# Lab notebook: a small helical binder for a STAS/SEC14 domain

The target is a STAS/SEC14 domain-containing protein from Maribacter.

Target sequence: MGWKSEYNNVENIMELTLEGVMDFKTLTEAIFIIVESAKNHNTVKYLADCRLVMTEFGRGQIFELINRFFPEWDIPIGSIVSIIEPKDIDAKTKAEFYVYAVKKLGWDADIFPNRKRALEWLNKH

Starting binder, 68 residues: MKKYSKLSDEDLIDILKYYVETPDDSEDVDEDFDELFKLIYEELGGAKGLSEETKKKLEEIYDDYFNQ

Computed backbone of the complex, before any changes:
């Protein structure tokens, strides 16, 4: 279980990798940290590698994250998020819900089967 | 009650509809739906703030979920 973040200086994007069993508290901490790092590097582009994650939270908690926490963190509304889809079906359903909900906030977001396609889409912006 | 979301009322209803229309294998799907429904219900104004039209829409969504 765990996560890590890296700034990809070649592509000027923040990369988040999620792995193992992820609970809502840890997810919230990870996203807050990567958002702060994105601001420090002057980027609004994120790549989330979710291939090996399993989730211990529901879509209600994803909604709470997007609706209650994101506004408090001053995340730029025009953020661009590319997700490498989870292999776990339950986690994939959660990621798809996340994409749908953040697009309602005006973010550009999508989910992809592999890293190559996720990066290609992100670089078109 | 003050609304803290950037999501419009229509966006909130769309998110509920998306949930109902999306297949899900999770063992806790009904509990997850109840949690989401309550959160959106309160965001839309709750019992005192909802129009009759919006209450009807929400009742239809709730019924659609549990009568599938």
């Amino acid at each position: 279980m765990g996560w890590k973040s890296e700034y990809n200086n070649v592509e000027n994007i923040m990369e988040l990798t999620l792995e193992g069993v992820m609970d809502f508290k840890t997810l919230t901490e990870a996203i807050f940290i990567i958002v702060e790092s994105a601001k420090n590097h002057n980027t609004v582009k994120y790549l989330a590698d979710c291939r090996l994650v399993m989730t211990e939270f529901g879509r209600g908690q994803i909604f709470e994250l997007i609706n209650r926490f994101f506004p408090e963190w001053d995340i730029p509304i025009g953020s661009i998020v590319s997700i490498i889809e989870p292999k776990d079906i339950d986690a994939k359903t959660k990621a798809e819900f996340y994409v749908y909900a953040v697009k309602k906030l005006g973010w550009d977001a999508d989910i992809f089967p592999n890293r190559k396609r996720a990066l290609e889409w992100l670089n078109k912006h | 009650m003050k609304k803290y979301s950037k999501l419009s009322d229509e966006d909130l209803i769309d998110i509920l509809k998306y949930y109902v229309e999306t297949p899900d294998d999770s063992e806790d799907v009904d509990e997850d739906f109840d949690e989401l429904f309550k959160l959106i219900y309160e965001e839309l104004g709750g019992a005192k703030g909802l129009s009759e039209e919006t209450k009807k829409k929400l009742e239809e969504i709730y019924d659609d979920y549990f009568n599938q």

Nothing here was tested at the bench: the structures are computed, and so is every effect on binding.

## The N-terminal loop and the loop between the helices

The first variant was K2S, in the loop at the start of the binder. Predicted affinity was about the same, so the starting design remained the current lead. K2 had no steady contact with the target, and S2 found none either. The binder's I15 lost its packing on target K104, with no visible effect on the prediction. A side chain that touches nothing probably has little to lose by being shortened.

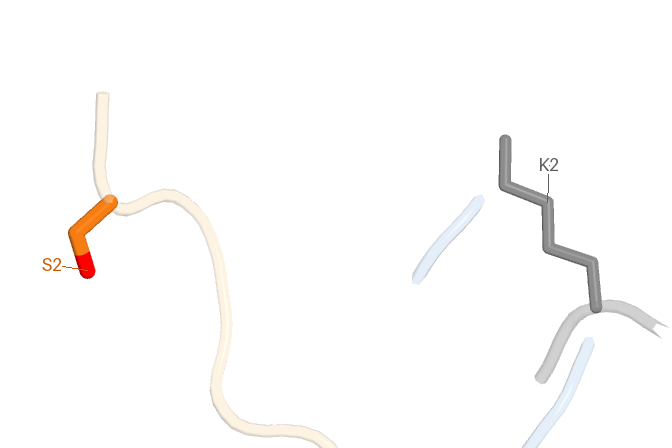
Close-up of K2S, with the old side chain in gray and the new one in orange; no target residue, which would be blue, is close enough to be drawn. Only one of the repeated predictions is pictured each time, with dashes for its possible hydrogen bonds; a bond that most other predictions lack is treated as absent in the text.

Next came S5D, in the same loop. The calculation neither favored nor disfavored it, and the edit was not kept. S5 had made no steady contact, while D5 came only marginally near target I77 and L105. Those are both hydrophobic residues, which offer a negative charge no obvious partner.

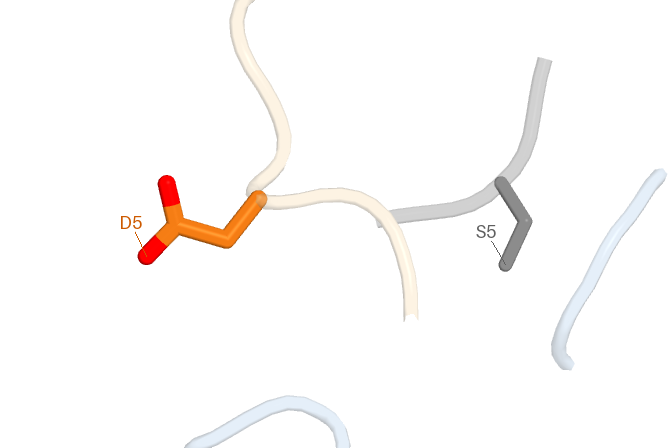
Close-up of S5D; no target residue is close enough to be drawn.

D24Y changed the loop between the two helices. The modelled interface was no better and no worse, and D24 stayed. The aspartate had formed a salt bridge with target R59 but also sat near target D90, a like charge. Y24 gave up the salt bridge, packed on R59, D90 and T93, and hydrogen-bonded to D90. The binder's L39 lost its packing on G60. Gains and losses may simply have offset each other.

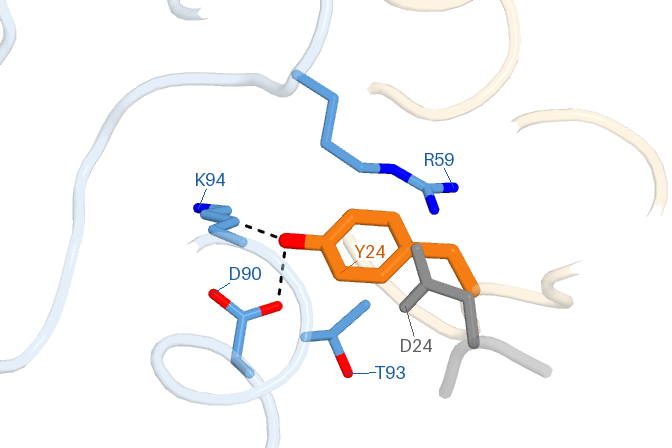
Close-up of D24Y, with target residues R59, D90, T93 and K94.

L7F returned to the N-terminal loop. The modelled interface improved, and F7 was carried forward in the new current lead. L7 had packed on target F63, K104 and L105; F7 kept all three and added I66, N67 and A101. The larger aromatic side chain probably covers more of this mostly hydrophobic patch. That gain outweighed some losses elsewhere: I15 no longer packed on A101 or K104, and the salt bridge from D32 to R59 was missing from this model.

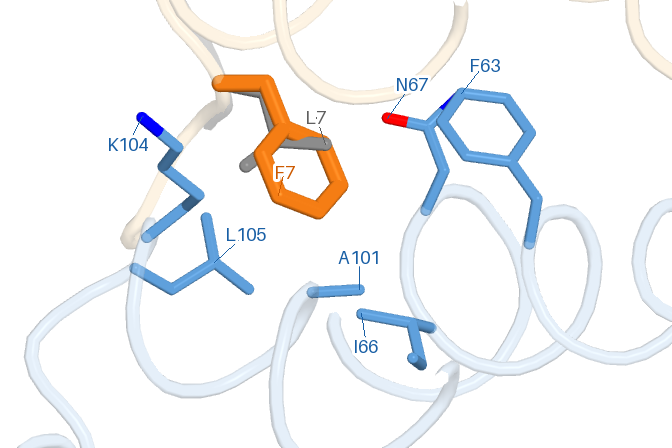
Close-up of L7F, with target residues F63, I66, N67, A101, K104 and L105.

## Helix 1 and the turn after it

D14T was made in helix 1. Predicted affinity was essentially unchanged, and the current lead kept D14. The aspartate had packed on target K104 and paired with its positive charge. T14 lost both interactions and packed on Y100 instead. Elsewhere, T22 gained packing on R59 while L36 lost F97. The salt bridge to K104 seems to be worth little by itself, perhaps because such a pair is often exposed to water.

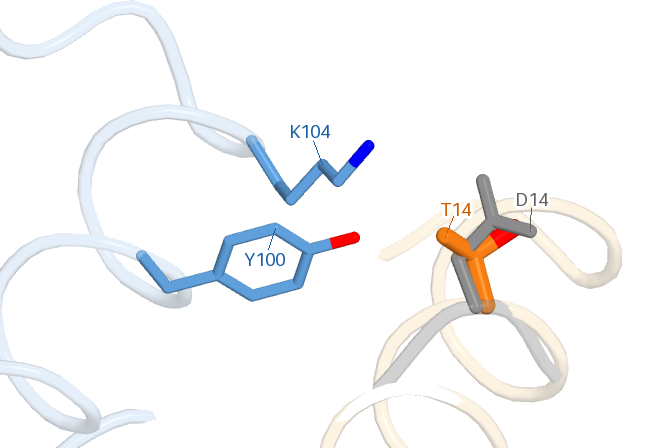
Close-up of D14T, with target residues Y100 and K104.

T22Q fell just past the end of helix 1. It was expected to bind about as well as the current lead, and was not adopted. T22 had only grazed target R59 and T93. The longer Q22 hydrogen-bonded to R59 and to the backbone of T93, and it packed on T93 as well. I15 and the binder's Y19 also gained contacts, with A101 and F97 respectively. The contacts alone would suggest an improvement, so they do not explain the flat result.

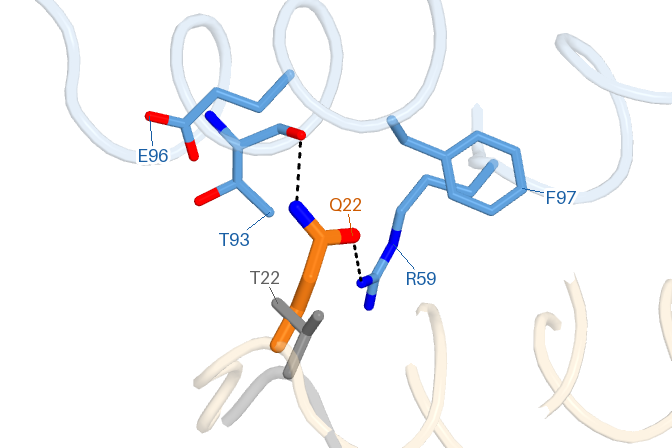
Close-up of T22Q, with target residues R59, T93, E96 and F97.

Y19F removed a single hydroxyl group from a helix 1 side chain. The calculation favored it, and F19 joined F7 in the current lead. In the model, both Y19 and F19 packed on target R59, and no other contact was gained or lost. The likeliest reading is that the ring matters here, while the hydroxyl is a polar group with no partner to repay it.

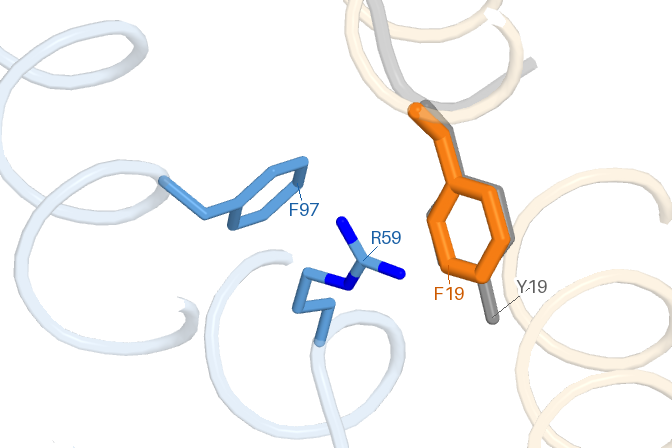
Close-up of Y19F, with target residues R59 and F97.

## The R59 edge of helix 2, and position 7 again

D32Y was made in helix 2. The modelled interface deteriorated, and D32 was retained. The aspartate had packed on target G58 and R59, formed a salt bridge with R59, and used its side chain to hydrogen-bond to the backbone of R59 and G60. Y32 packed on F57 and G58 and kept none of those polar links. A new salt bridge between the binder's K3 and target D74 did not make up for it. An uncharged ring is probably a poor replacement for an acid beside an arginine.

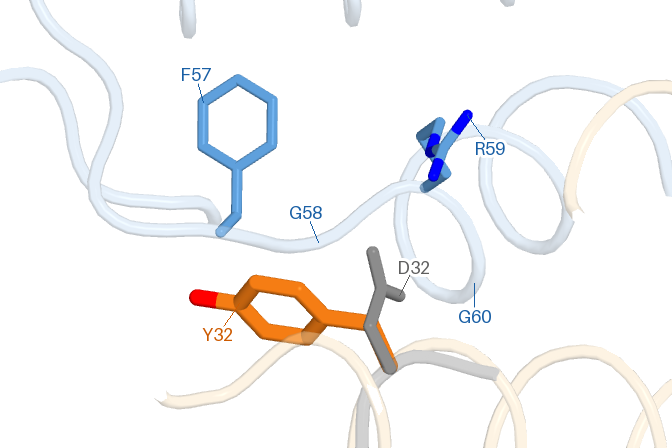
Close-up of D32Y, with target residues F57, G58, R59 and G60.

F7W tried a still larger aromatic at position 7. It was predicted to be neither a stronger nor a weaker binder, so F7 stayed. W7 kept all six of phenylalanine's target contacts and added a side-chain hydrogen bond to the backbone of A101. Meanwhile I15 gained packing on A101 but lost it on F63. Phenylalanine may already fill most of the space available.

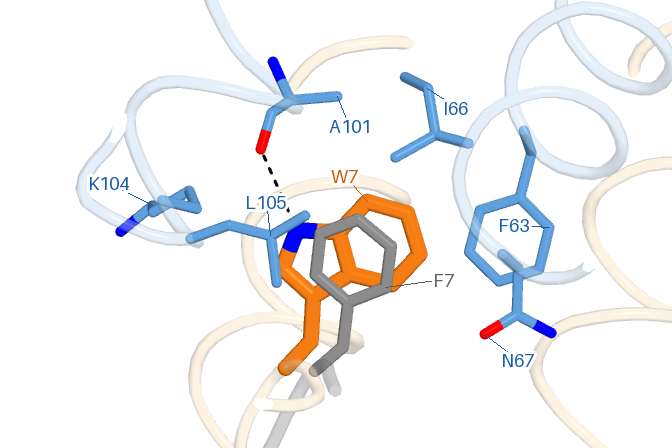
Close-up of F7W, with target residues F63, I66, N67, A101, K104 and L105.

## The middle of helix 1

F19W put the bulkiest aromatic at position 19. The calculation disfavored it strongly, and F19 was kept. W19 still packed on target R59, as F19 had, but I15 lost its packing on F63. Size is the plain difference between the two rings, so the larger one may not fit without disturbing its surroundings.

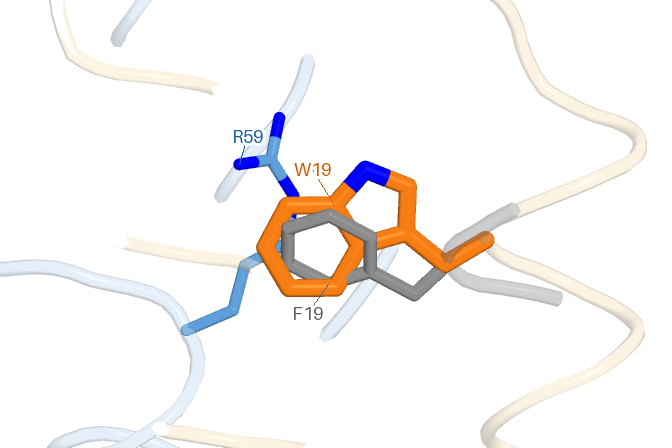
Close-up of F19W, with target residue R59.

I15F enlarged a side chain in the same helix. It was expected to be a weaker binder than the current lead, which kept I15. Isoleucine had packed on target F63, F97 and Y100; F15 held these and added A101 and K104. D11 also gained a salt bridge with K104. More contacts with a worse prediction hint at crowding, though the contact record does not show it directly.

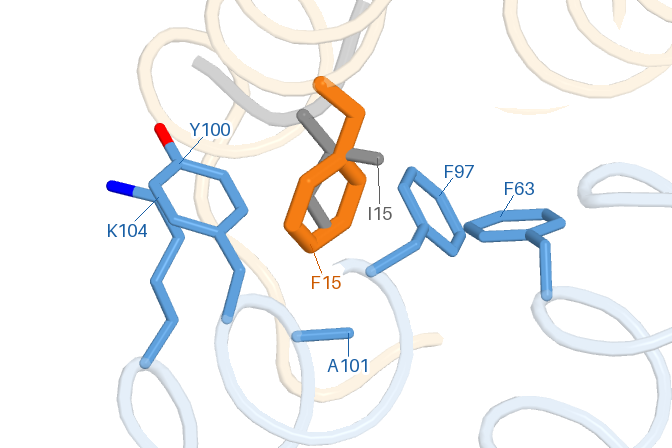
Close-up of I15F, with target residues F63, F97, Y100, A101 and K104.

F19L replaced the ring at position 19 with a branched aliphatic chain. Predicted affinity fell sharply, and F19 remained. L19 packed on R59 and even added F97, while I15 lost its packing on Y100. Since leucine is hydrophobic too, greasiness alone does not appear to be enough; a flat aromatic face may suit the arginine better.

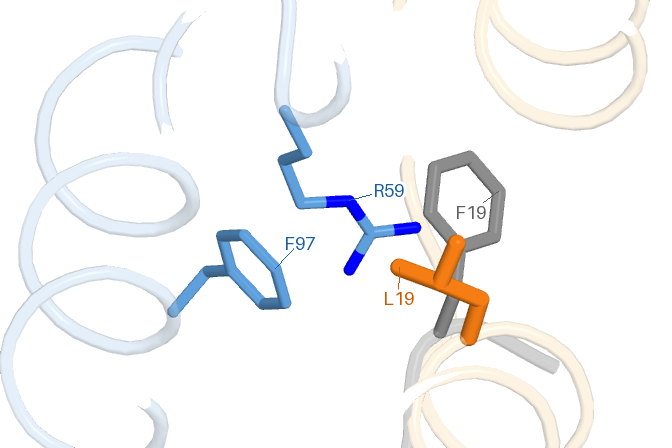
Close-up of F19L, with target residues R59 and F97.

I15Y placed a ring with a hydroxyl at position 15. The modelled interface deteriorated severely, and the edit was dropped. Y15 touched the same five target residues as F15 had, and D11 again paired with K104. However, F7 lost A101 and D14 lost its packing on K104. Tyrosine is as bulky as phenylalanine and also brings a polar group to a largely hydrophobic spot, which may be why it fared worse still.

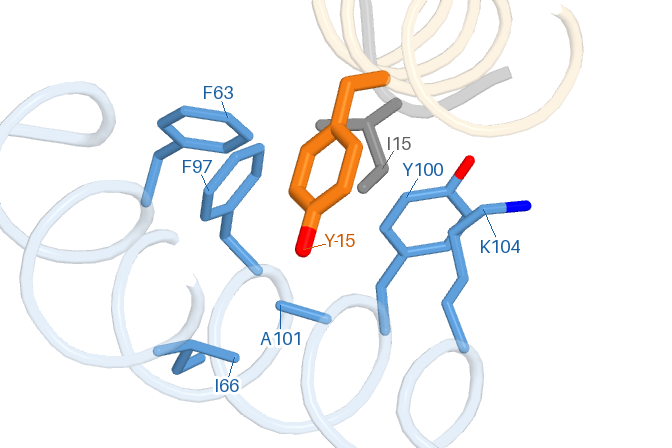
Close-up of I15Y, with target residues F63, I66, F97, Y100, A101 and K104.

I15M tested a long, flexible, unbranched side chain at that position. The prediction did not move appreciably, so I15 stayed in the current lead. M15 kept the contacts with F63, F97 and Y100 and added A101. D11 gained its salt bridge with K104, while D14 lost its packing there. A slim hydrophobic chain probably adapts to this space more easily than a rigid ring.

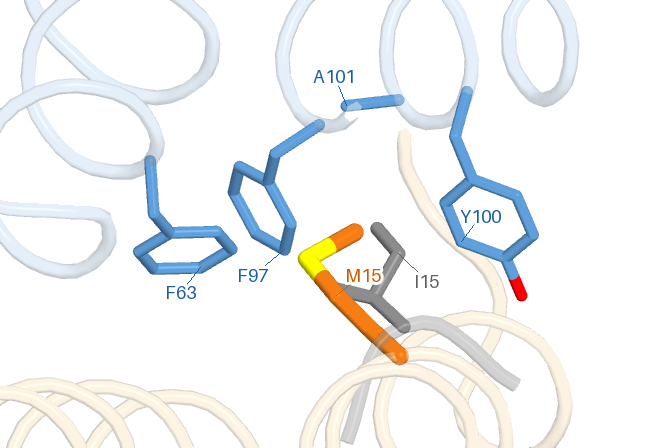
Close-up of I15M, with target residues F63, F97, Y100 and A101.

## Helix 2, the chain's start and the R59 contacts

L39F was made on the target-facing side of helix 2. It was predicted to be a stronger binder, and F39 entered the current lead alongside F7 and F19. L39 had packed on target G60 and F63. F39 kept F63, gave up G60, and reached E64 and N67. In the same model, K3 packed on P71 and formed a salt bridge with D74, although K2 now lay near the like charge of R68. The larger side chain probably covers more of the target around F63.

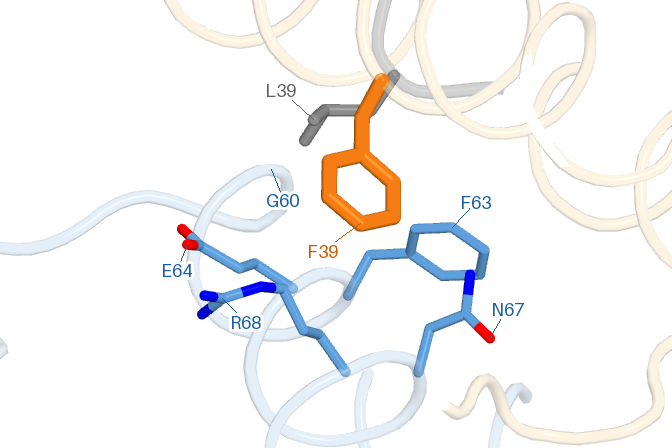
Close-up of L39F, with target residues G60, F63, E64, N67 and R68.

K3D reversed the charge at that lysine in the N-terminal loop. Predicted affinity was far lower, and K3 was kept. The lysine's packing on P71 and its salt bridge with D74 both vanished, and D3 had no steady target contact. Neighboring S5 also lost its hydrogen bonds to I66 and N67. An acid facing D74 would be expected to repel it.

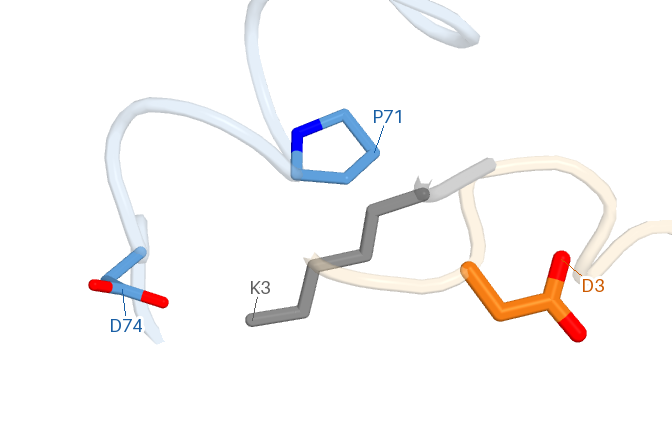
Close-up of K3D, with target residues P71 and D74.

F19Q set a polar, uncharged side chain at position 19. The calculation disfavored it by a wide margin, so F19 held its place. Q19 still packed on R59, but I15 lost Y100 and A101. S5 gained a side-chain hydrogen bond to the backbone of N67, which did not rescue the prediction. Glutamine has no aromatic ring to lay against the arginine, a lack it shares with leucine.

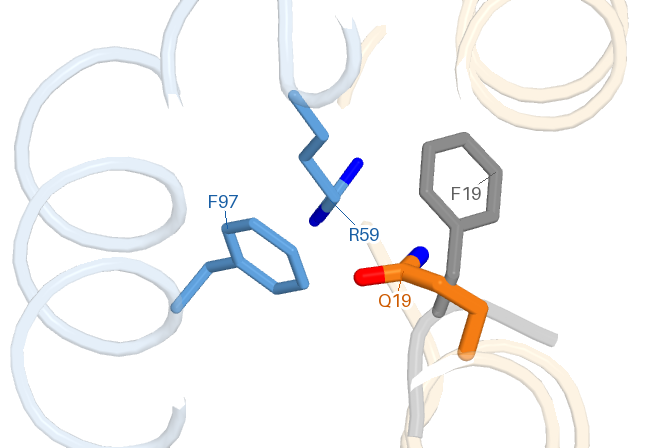
Close-up of F19Q, with target residues R59 and F97.

E43R reversed a charge near the end of helix 2. It was expected to be a much weaker binder, and E43 was retained. The glutamate had only brushed target R68; R43 formed a hydrogen bond with N67. Even so, I15 lost A101 and the salt bridge from D32 to R59 disappeared. Adding a positive charge close to R68 is a plausible cause.

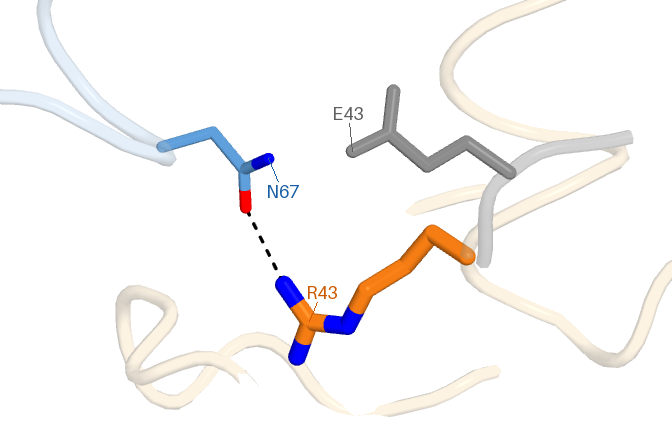
Close-up of E43R, with target residue N67.

D32N swapped the acid in helix 2 for its near-twin in size without the charge. The modelled interface became worse, and D32 stayed. N32 only skimmed G58, R59 and G60, losing the salt bridge and the side-chain hydrogen bonds to the target's backbone. Because the two side chains are so alike in size, the missing negative charge is the likely reason.

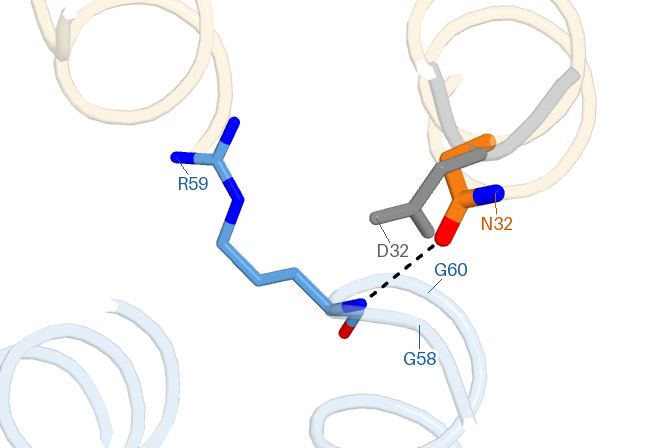
Close-up of D32N, with target residues G58, R59 and G60.

## What this target wants from a binder

The best design overall carries L7F, Y19F and L39F, and is predicted to bind far more strongly than the start.

Final binder: MKKYSKFSDEDLIDILKYFVETPDDSEDVDEDFDELFKFIYEELGGAKGLSEETKKKLEEIYDDYFNQ

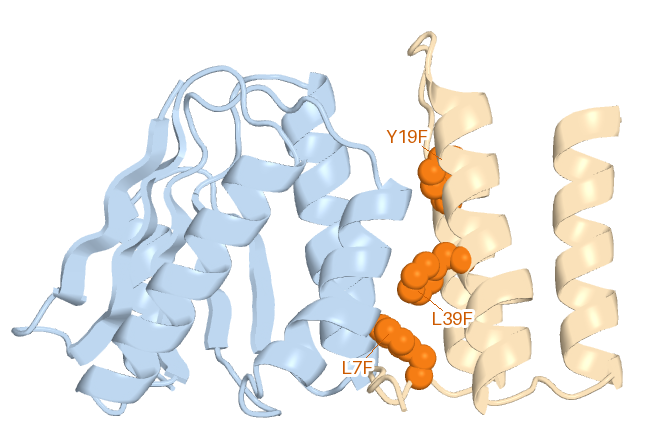
The whole final complex, with the target in pale blue, the binder in pale orange, and the side chains that differ from the start as orange spheres.

The predictions favor large aromatic side chains where the binder covers the hydrophobic ground around target F63. Phenylalanine outdid leucine at positions 7 and 39, and tryptophan did equally well at 7. Position 15, which faces F63, F97 and Y100, is different: isoleucine or methionine suits it, while phenylalanine and especially tyrosine are best avoided.

Position 19 lies against R59 and is the most demanding site tried. Phenylalanine was favored over tyrosine, and tryptophan, leucine and glutamine were all much worse. Every one of them touched R59, so contact alone is a poor guide there.

Charge matters at the edges. Position 32 needs an acid for R59 and the neighboring backbone, since both asparagine and tyrosine weakened the prediction. Position 3 should stay positive opposite D74, and position 43 should not become positive near R68. Yet not every salt bridge counts: losing the one from D14 to K104, or the one from D24 to R59, changed little.

Positions 14, 22 and 24 tolerated the single edits tried. So did 2 and 5, but those were tested before the N-terminal loop settled into its final contacts. K2 now sits near R68, and S5 hydrogen-bonds to I66 and N67, so their earlier neutrality may no longer hold.